Mutating a minibinder against an RNA polymerase sigma-70 factor

The target was an RNA polymerase sigma-70 factor from Odoribacteraceae, possibly a single domain of it.

Target sequence: MVGSEKILSLYKRDEKVAMQLLFDVYYDPLLLYCNRMVHDAEGAEDIVQECFVHLWFSRRLQSFEGDLDRFMFQAVRFRTINYIRDKHRRDKMHDDSSVDDCILPGILREEEAGQEIELLYRMINRLPDECRKIFLMAALDDMKYQEIADALQISVNTVKTQMKIALRFLREHLNKDSFSSILLFFVEDVF

Starting minibinder: VEEQLRELAERARRGELTPEEAAEAIADLVVENPEGGIDLYMLAFRIYSRMVRDTVPSPGRQAYLIREFGRLLFLKTPDAQLERERQ

Modelled complex:
Amino acid sequence: MVGSEKILSLYKRDEKVAMQLLFDVYYDPLLLYCNRMVHDAEGAEDIVQECFVHLWFSRRLQSFEGDLDRFMFQAVRFRTINYIRDKHRRDKMHDDSSVDDCILPGILREEEAGQEIELLYRMINRLPDECRKIFLMAALDDMKYQEIADALQISVNTVKTQMKIALRFLREHLNKDSFSSILLFFVEDVF
Amino acid sequence: VEEQLRELAERARRGELTPEEAAEAIADLVVENPEGGIDLYMLAFRIYSRMVRDTVPSPGRQAYLIREFGRLLFLKTPDAQLERERQ
């Protein structure tokens, strides 16, 4: 895969550029994944931001061999589970309910949803780099096409063309339910 | 340093700085204080993110601004500081 393999190869040659690319590729998908589990945008931001800051200052990816997508999502997932447990402990100080009994089944169901989201973002990460960037800005950042065009200093027609390429690729490589979710929840009416 | 970060965020809340101008100023302050380490990066993220959520109505634009602040922080971090924190 182009995105993750490129990041890992860059990590050995120019770590700062590799980390910028890592952030560009994974921040928004990880944020969406985390927020779907915690239902707390501020908490999700804290979890994902902490993950990236620690990765920035570690050497863990310098000699990493393996599935980068899986590694990134597992790192955030672990922190997300801890956040859910800590949040329930705070809430239970007002309520006397057992935290561990209530949390574990919910965490397991959210883990299964998280695996589906991981697979979705694996396919998104197979988009060409420019195409993926524009798609994520529209779908996850909820940017209007003119805002994307302004930010990237390109024409609105170029944004529309790249979105069509992205949606065609995703339609061809995802099942109908996953693609319908992208259209309904992540992207304004492209058509 | 924390008080200076919070003052920059307050200036943005008052409209004296745009969110983009606040991002630059906050990032500069962080990298100018390398002794703050990782904790200062996290504090800056939290202060900036809260200001953006308080002042920018569009959730998508909020997400965009916060992501671009992170990119800016990584871009501005000197190589010497990066190596220092990894000791």

All structures and changes in binding described here were predicted, not measured.

When the first candidate introduced p.Ile38Asn/p.Asp79Glu, predicted binding went down. In binder helix 3, Ile38 had rested on target Val53, His54 and Phe57, and the polar Asn lost His54. In helix 4, Glu79 gave up Asp79's salt bridge to target Lys16 and lay near the target's acidic Asp14 and Glu15. Either mutation could have hurt. The starting design remained the template, the best design so far, on which each candidate was built.

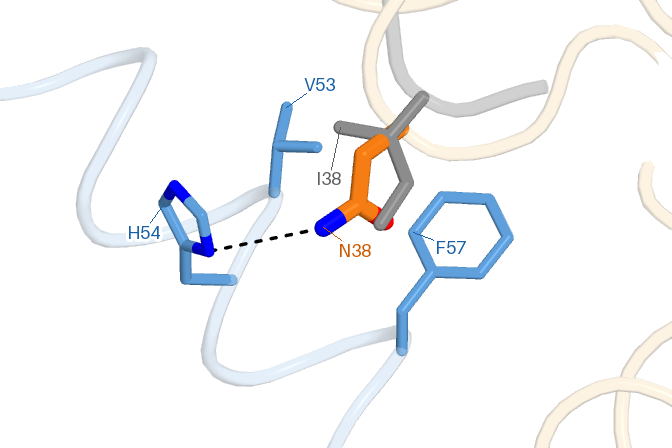
p.Ile38Asn near target Val53, His54 and Phe57, with the old side chain gray, the new one orange and target residues blue. In every panel, a dashed line is a polar contact in that particular model; only those that persist from model to model count as bonds in the text.

Between the template and p.Phe45Leu/p.Arg53His, the variant was predicted to be much the better binder. In helix 3, Leu45 kept target Gln49 but lost target Val53. His53 traded a salt bridge with target Glu45 for a hydrogen bond and lay against both Glu42 and Glu45, while binder Arg50 gained a salt bridge to target Asp46. The compact ring may have fitted this acidic patch better, but the pair did not separate the two effects. Both mutations entered the template.

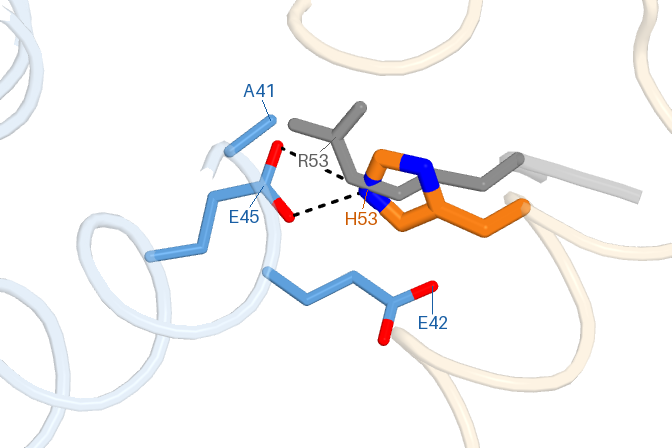
p.Arg53His near target Ala41, Glu42 and Glu45.

What p.Ser49Arg/p.Asp79Glu did was sharply reduce predicted binding. Where Ser49 had hydrogen-bonded to target Glu45, Arg49 formed salt bridges with target Glu45 and Asp46. However, neighboring Arg50 lost its own bridge to Asp46, and Glu79 all but let go of target Lys16. The adjacent arginines may have competed for the same acid.

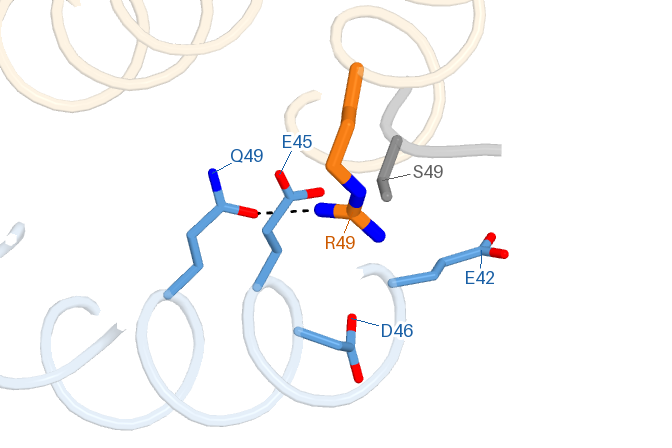
p.Ser49Arg near target Glu42, Glu45, Asp46 and Gln49.

In this binder, p.Leu45Met reduced predicted binding. Met kept target Gln49 and reached Phe23, but binder Ser49, His53 and Ile66 lost contacts with the target's Glu42–Glu45 patch. The flexible chain perhaps supported its neighbors less well.

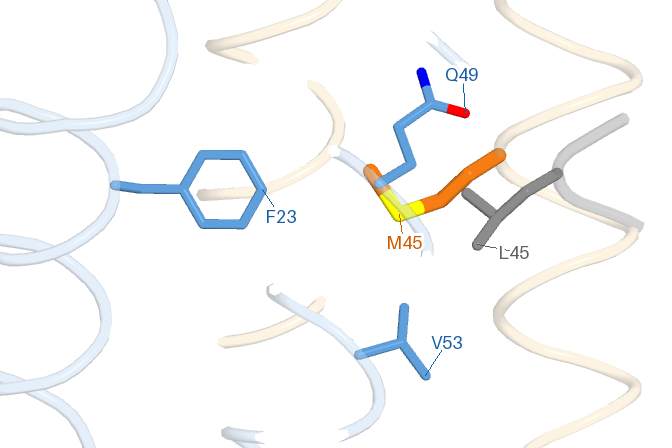
p.Leu45Met near target Phe23, Gln49 and Val53.

With p.Leu45Met/p.Arg67Gln, predicted binding fell steeply. Met45 touched only target Gln49. In helix 4, Arg67 had lain along target Phe23 and Tyr27 and formed a salt bridge with Asp28, whereas the shorter, neutral Gln kept only Phe23. Since Met45 alone had cost less, Gln67 probably added to the loss.

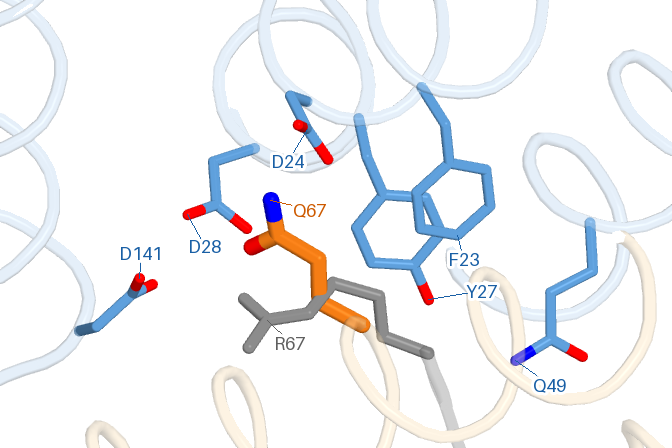
p.Arg67Gln near target Phe23, Tyr27 and Asp28.

Of the template and p.Pro78Ile, the variant had the better predicted binding. Pro78, in helix 4, had only grazed target Lys16. Ile settled against Lys16, Met19 and Trp56, and the binder shifted on the target. A branched hydrocarbon plausibly filled this largely nonpolar patch, and removing proline may also have eased the helix. Ile78 joined the template.

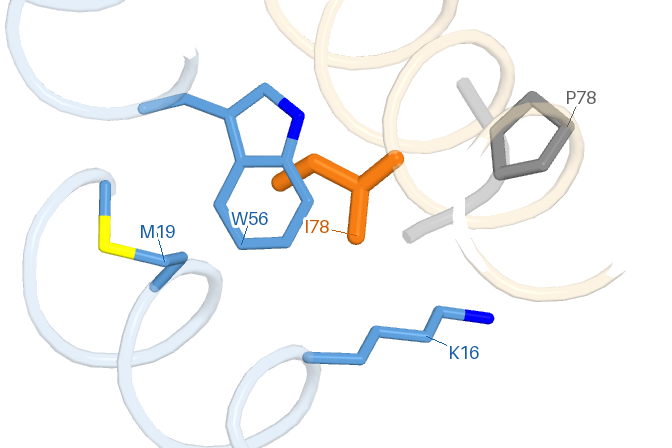
p.Pro78Ile near target Lys16, Met19 and Trp56, with the old binder laid onto the new pose.

The effect of p.Leu82Ile was to weaken predicted binding. One helical turn beyond Ile78, the new residue kept Leu's contact with target Trp56 and added Lys16. These contacts did not explain the loss, although isoleucine's branching near the backbone may have suited this spot poorly.

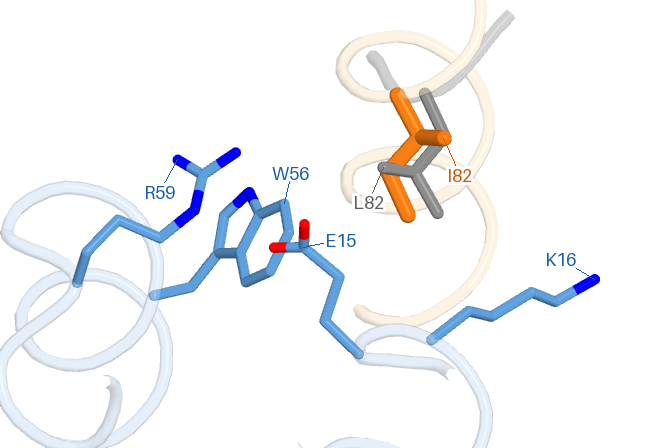
p.Leu82Ile near target Lys16 and Trp56.

In the next candidate, p.His53Gln/p.Arg67Ala greatly reduced predicted binding. Gln53 hydrogen-bonded to target Glu42, against which His had rested. Ala67 made no lasting contact, giving up target Tyr27 and the salt bridges to Asp28 and Asp141. That seemed the likelier cause, though neither mutation was tested alone.

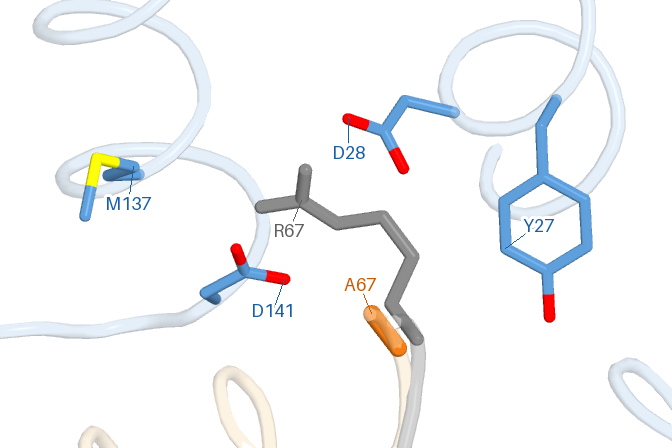
p.Arg67Ala near target Tyr27, Asp28 and Asp141.

When p.Tyr64Asn was made, predicted binding stayed about level. Tyr64, in helix 4, had touched target Met137, Met143 and Ala151, while Asn held on to nothing. Those contacts apparently contributed little. The template kept Tyr64.

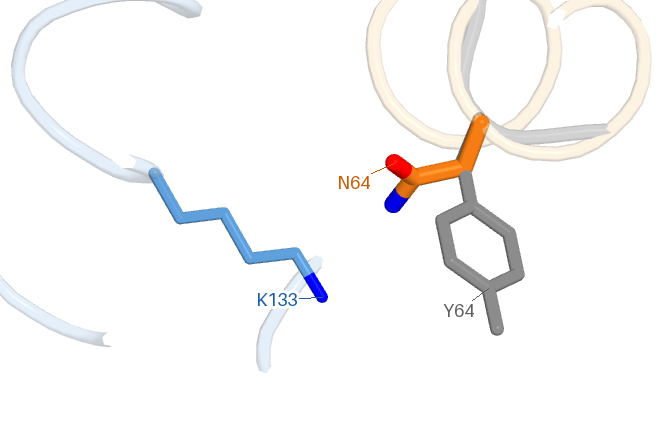
p.Tyr64Asn with target Lys133, the old binder laid onto the new pose.

Of the template and p.Leu75Ile, neither was predicted to bind clearly better. Both side chains rested on target Gln20, so this helix 4 site seemed indifferent to where the chain branched. Leu75 stayed.

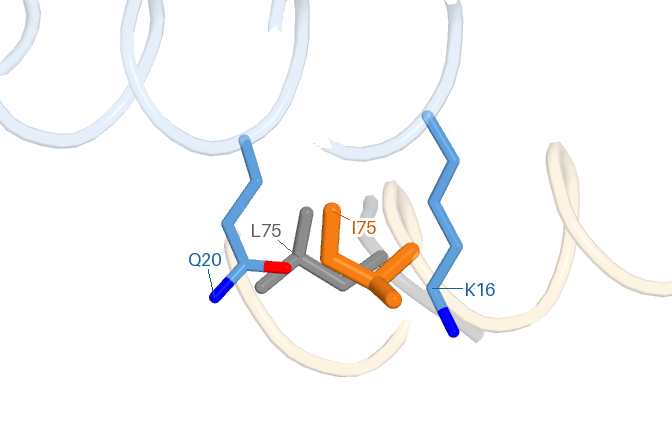
p.Leu75Ile near target Lys16 and Gln20.

What p.Asp79Glu did on its own was leave predicted binding much as it was, and it was not adopted. Either acid formed the salt bridge to target Lys16. This cast suspicion on Asn38 and Arg49 in the earlier pairs, although Glu79 had lost the bridge in those templates and could not be cleared.

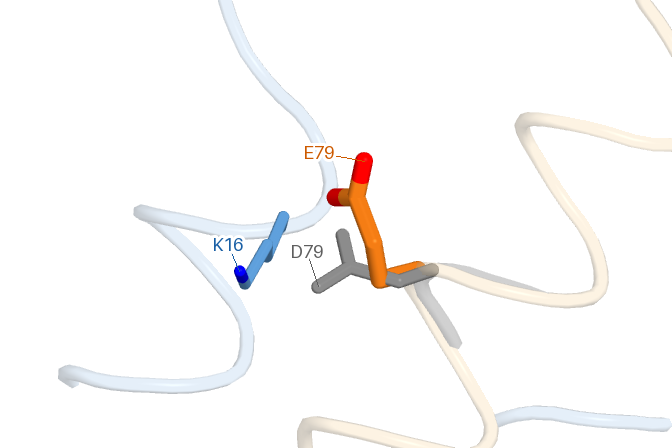
p.Asp79Glu beside target Lys16.

In this binder, p.Tyr41Thr did not appreciably alter predicted binding. In helix 3, Thr lost Tyr's hydrogen bond to target Gln49 but stayed against target Val53, suggesting that the nonpolar contact mattered more. Tyr41 was retained.

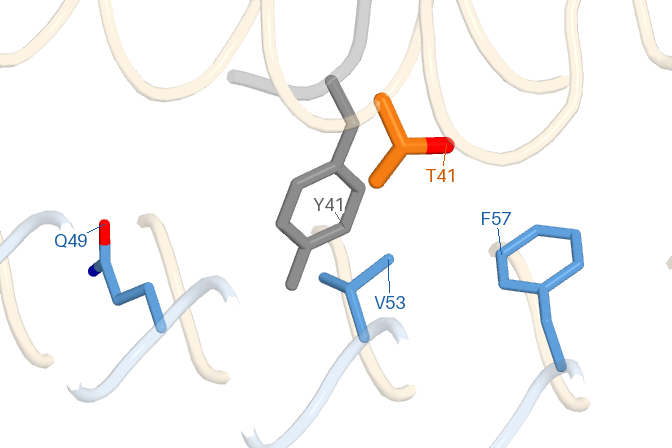
p.Tyr41Thr near target Gln49, Val53 and Phe57.

With p.Ile66Leu/p.Phe74Tyr, both in helix 4, predicted binding went down. Leu66 largely lost Ile's contact with target Glu45. Phe74 had sat among target Met19, Phe23, Phe52 and Trp56; Tyr hydrogen-bonded to the Met19 backbone but lost Trp56. A hydroxyl may have been unwelcome in this greasy pocket, though either mutation could have been responsible.

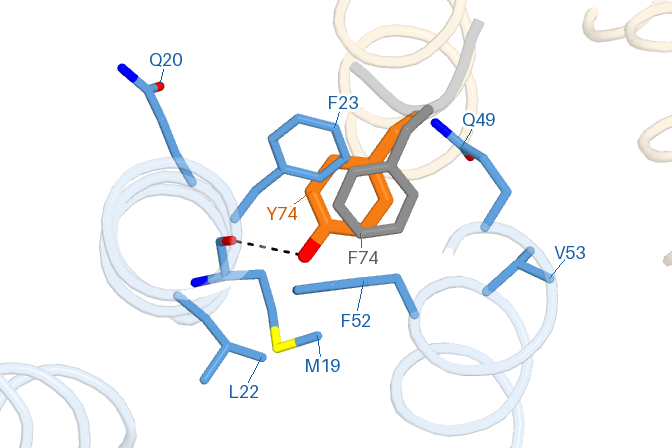
p.Phe74Tyr near target Met19, Phe23 and Phe52.

Between the template and p.Tyr41Ala, the template was the better predicted binder. Like Thr, Ala lacked the hydrogen bond to target Gln49, but it also scarcely reached target Val53. Position 41 thus appeared to need enough bulk to cover that valine.

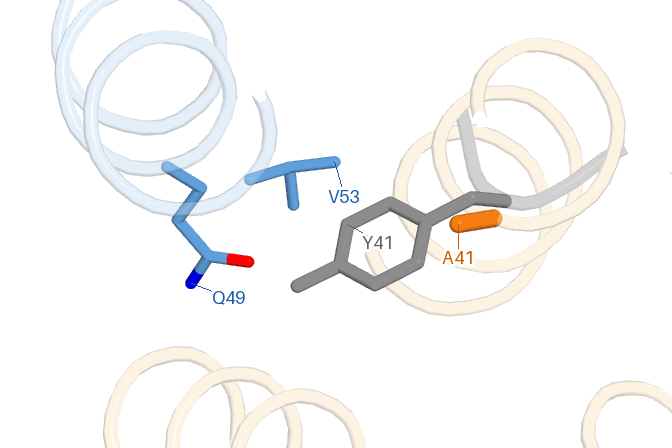
p.Tyr41Ala near target Gln49 and Val53.

The effect of p.Arg67His/p.Arg71Ile was a large drop in predicted binding. His67 kept target Tyr27 and hydrogen-bonded to Asp28, but lost the salt bridges to Asp28 and Asp141. One turn along, Ile71 touched target Phe23 and Tyr27 but lost Arg71's bridge to Asp24. Removing both positive charges probably left this acidic surface poorly matched.

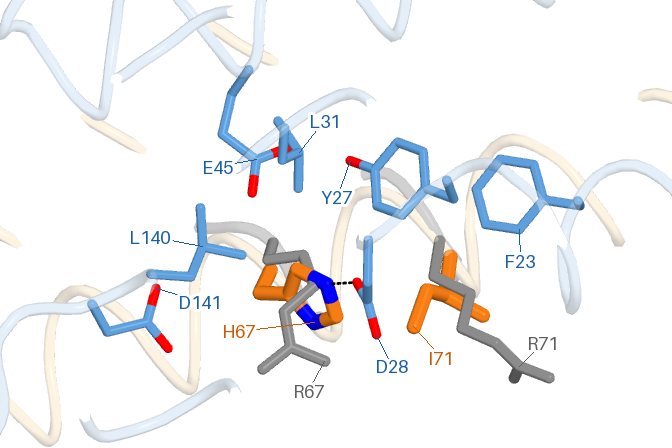
p.Arg67His/p.Arg71Ile near target Phe23, Tyr27, Asp28 and Asp141.

In this binder, p.Arg67Tyr left predicted binding essentially unchanged. Tyr gave up the salt bridges but lay against target Phe23 and Tyr27 and hydrogen-bonded to Asp24. Charge at position 67 was therefore apparently dispensable if a large ring with a polar tip compensated. The template kept Arg67.

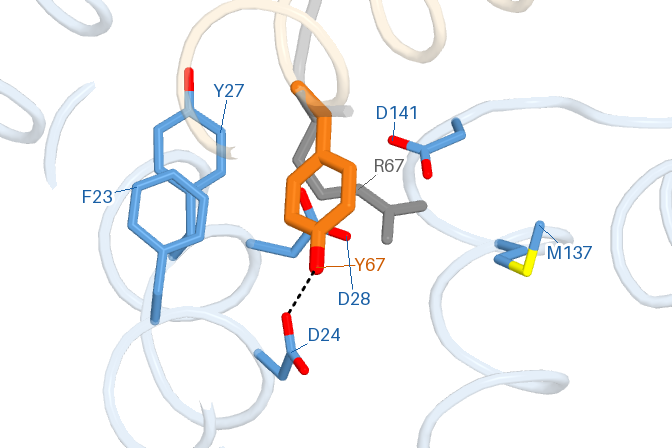
p.Arg67Tyr near target Phe23, Asp24, Tyr27 and Asp28.

When p.Leu45Phe restored the original residue, predicted binding went up. Leu had touched only target Gln49, while Phe spread across target Glu45, Asp46 and Gln49, and binder His53 regained its hydrogen bond to Glu45. The broad, rigid ring seemed to cover this surface better than Leu or Met. This also suggested that His53 had driven the earlier paired gain, although the pose had since shifted. Phe45 entered the template.

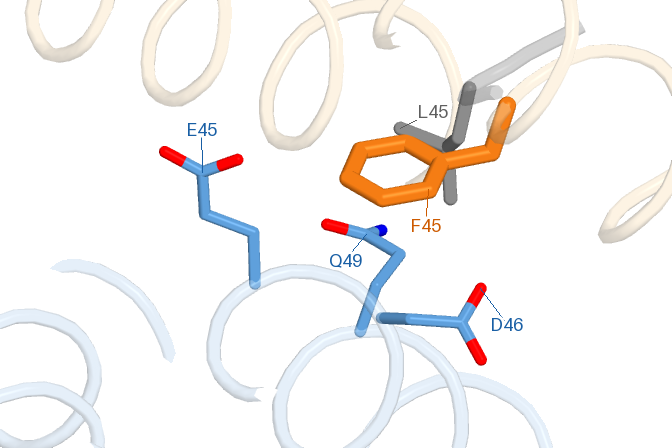
p.Leu45Phe near target Glu45, Asp46 and Gln49.

Of the template and p.Arg46Leu/p.Arg67Tyr, the template was predicted to bind far better. Leu46, in helix 3, lost the salt bridge to target Asp46, the binder moved, and neither new residue kept a stable contact. Since Tyr67 had been tolerated in the previous template, the loss of Arg46, alone or together with Arg67, was the likely cause.

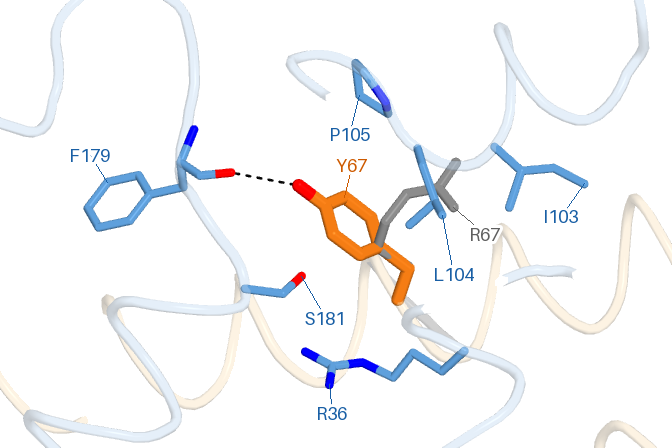
p.Arg67Tyr with target Arg36, Ile103, Leu104 and Pro105, the old binder laid onto the new pose.

The best design overall differed from the start only by p.Arg53His/p.Pro78Ile. It had a confidently modelled interface and was predicted to bind far better.

Final minibinder: VEEQLRELAERARRGELTPEEAAEAIADLVVENPEGGIDLYMLAFRIYSRMVHDTVPSPGRQAYLIREFGRLLFLKTIDAQLERERQ

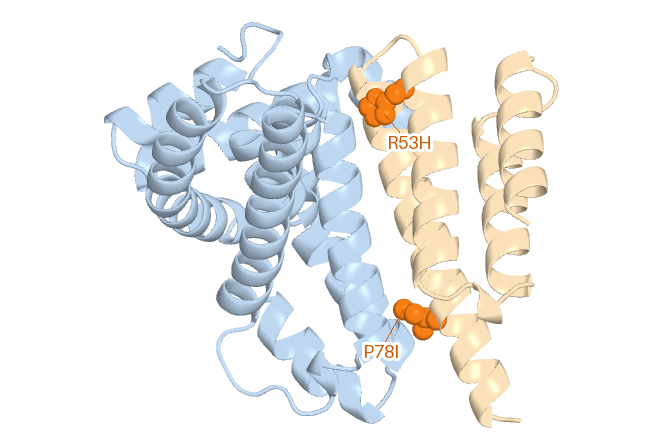
The final complex, with the target pale blue, the binder pale orange and the side chains that differ from the start as orange spheres.

The predictions favored a binder whose helices 3 and 4 covered the target's nonpolar patches and met its acids with polar or basic groups. In helix 4, they favored Ile78 and Leu82 against target Trp56, with Phe74 in the adjoining aromatic pocket. In helix 3, they favored Phe45 over target Gln49, a side chain larger than Ala at 41 against target Val53, and probably a nonpolar residue at 38.

For the acidic surfaces, the preferred design placed His53 by target Glu42 and Glu45, Arg46 opposite Asp46, Arg71 opposite Asp24, and Arg67 over Tyr27 and Asp28, where Tyr could also serve. Much of that evidence came from paired mutations. Binder positions 64, 75 and 79 tolerated the single replacements tried.

The predictions argued against Met45, Ala41 and Ile82 in the binder. Less certainly, they also argued against smaller residues at 67, stripping the charge from 46 or 71, adding a hydroxyl at 74, and placing another arginine at 49, where new salt bridges came with the loss of an existing one.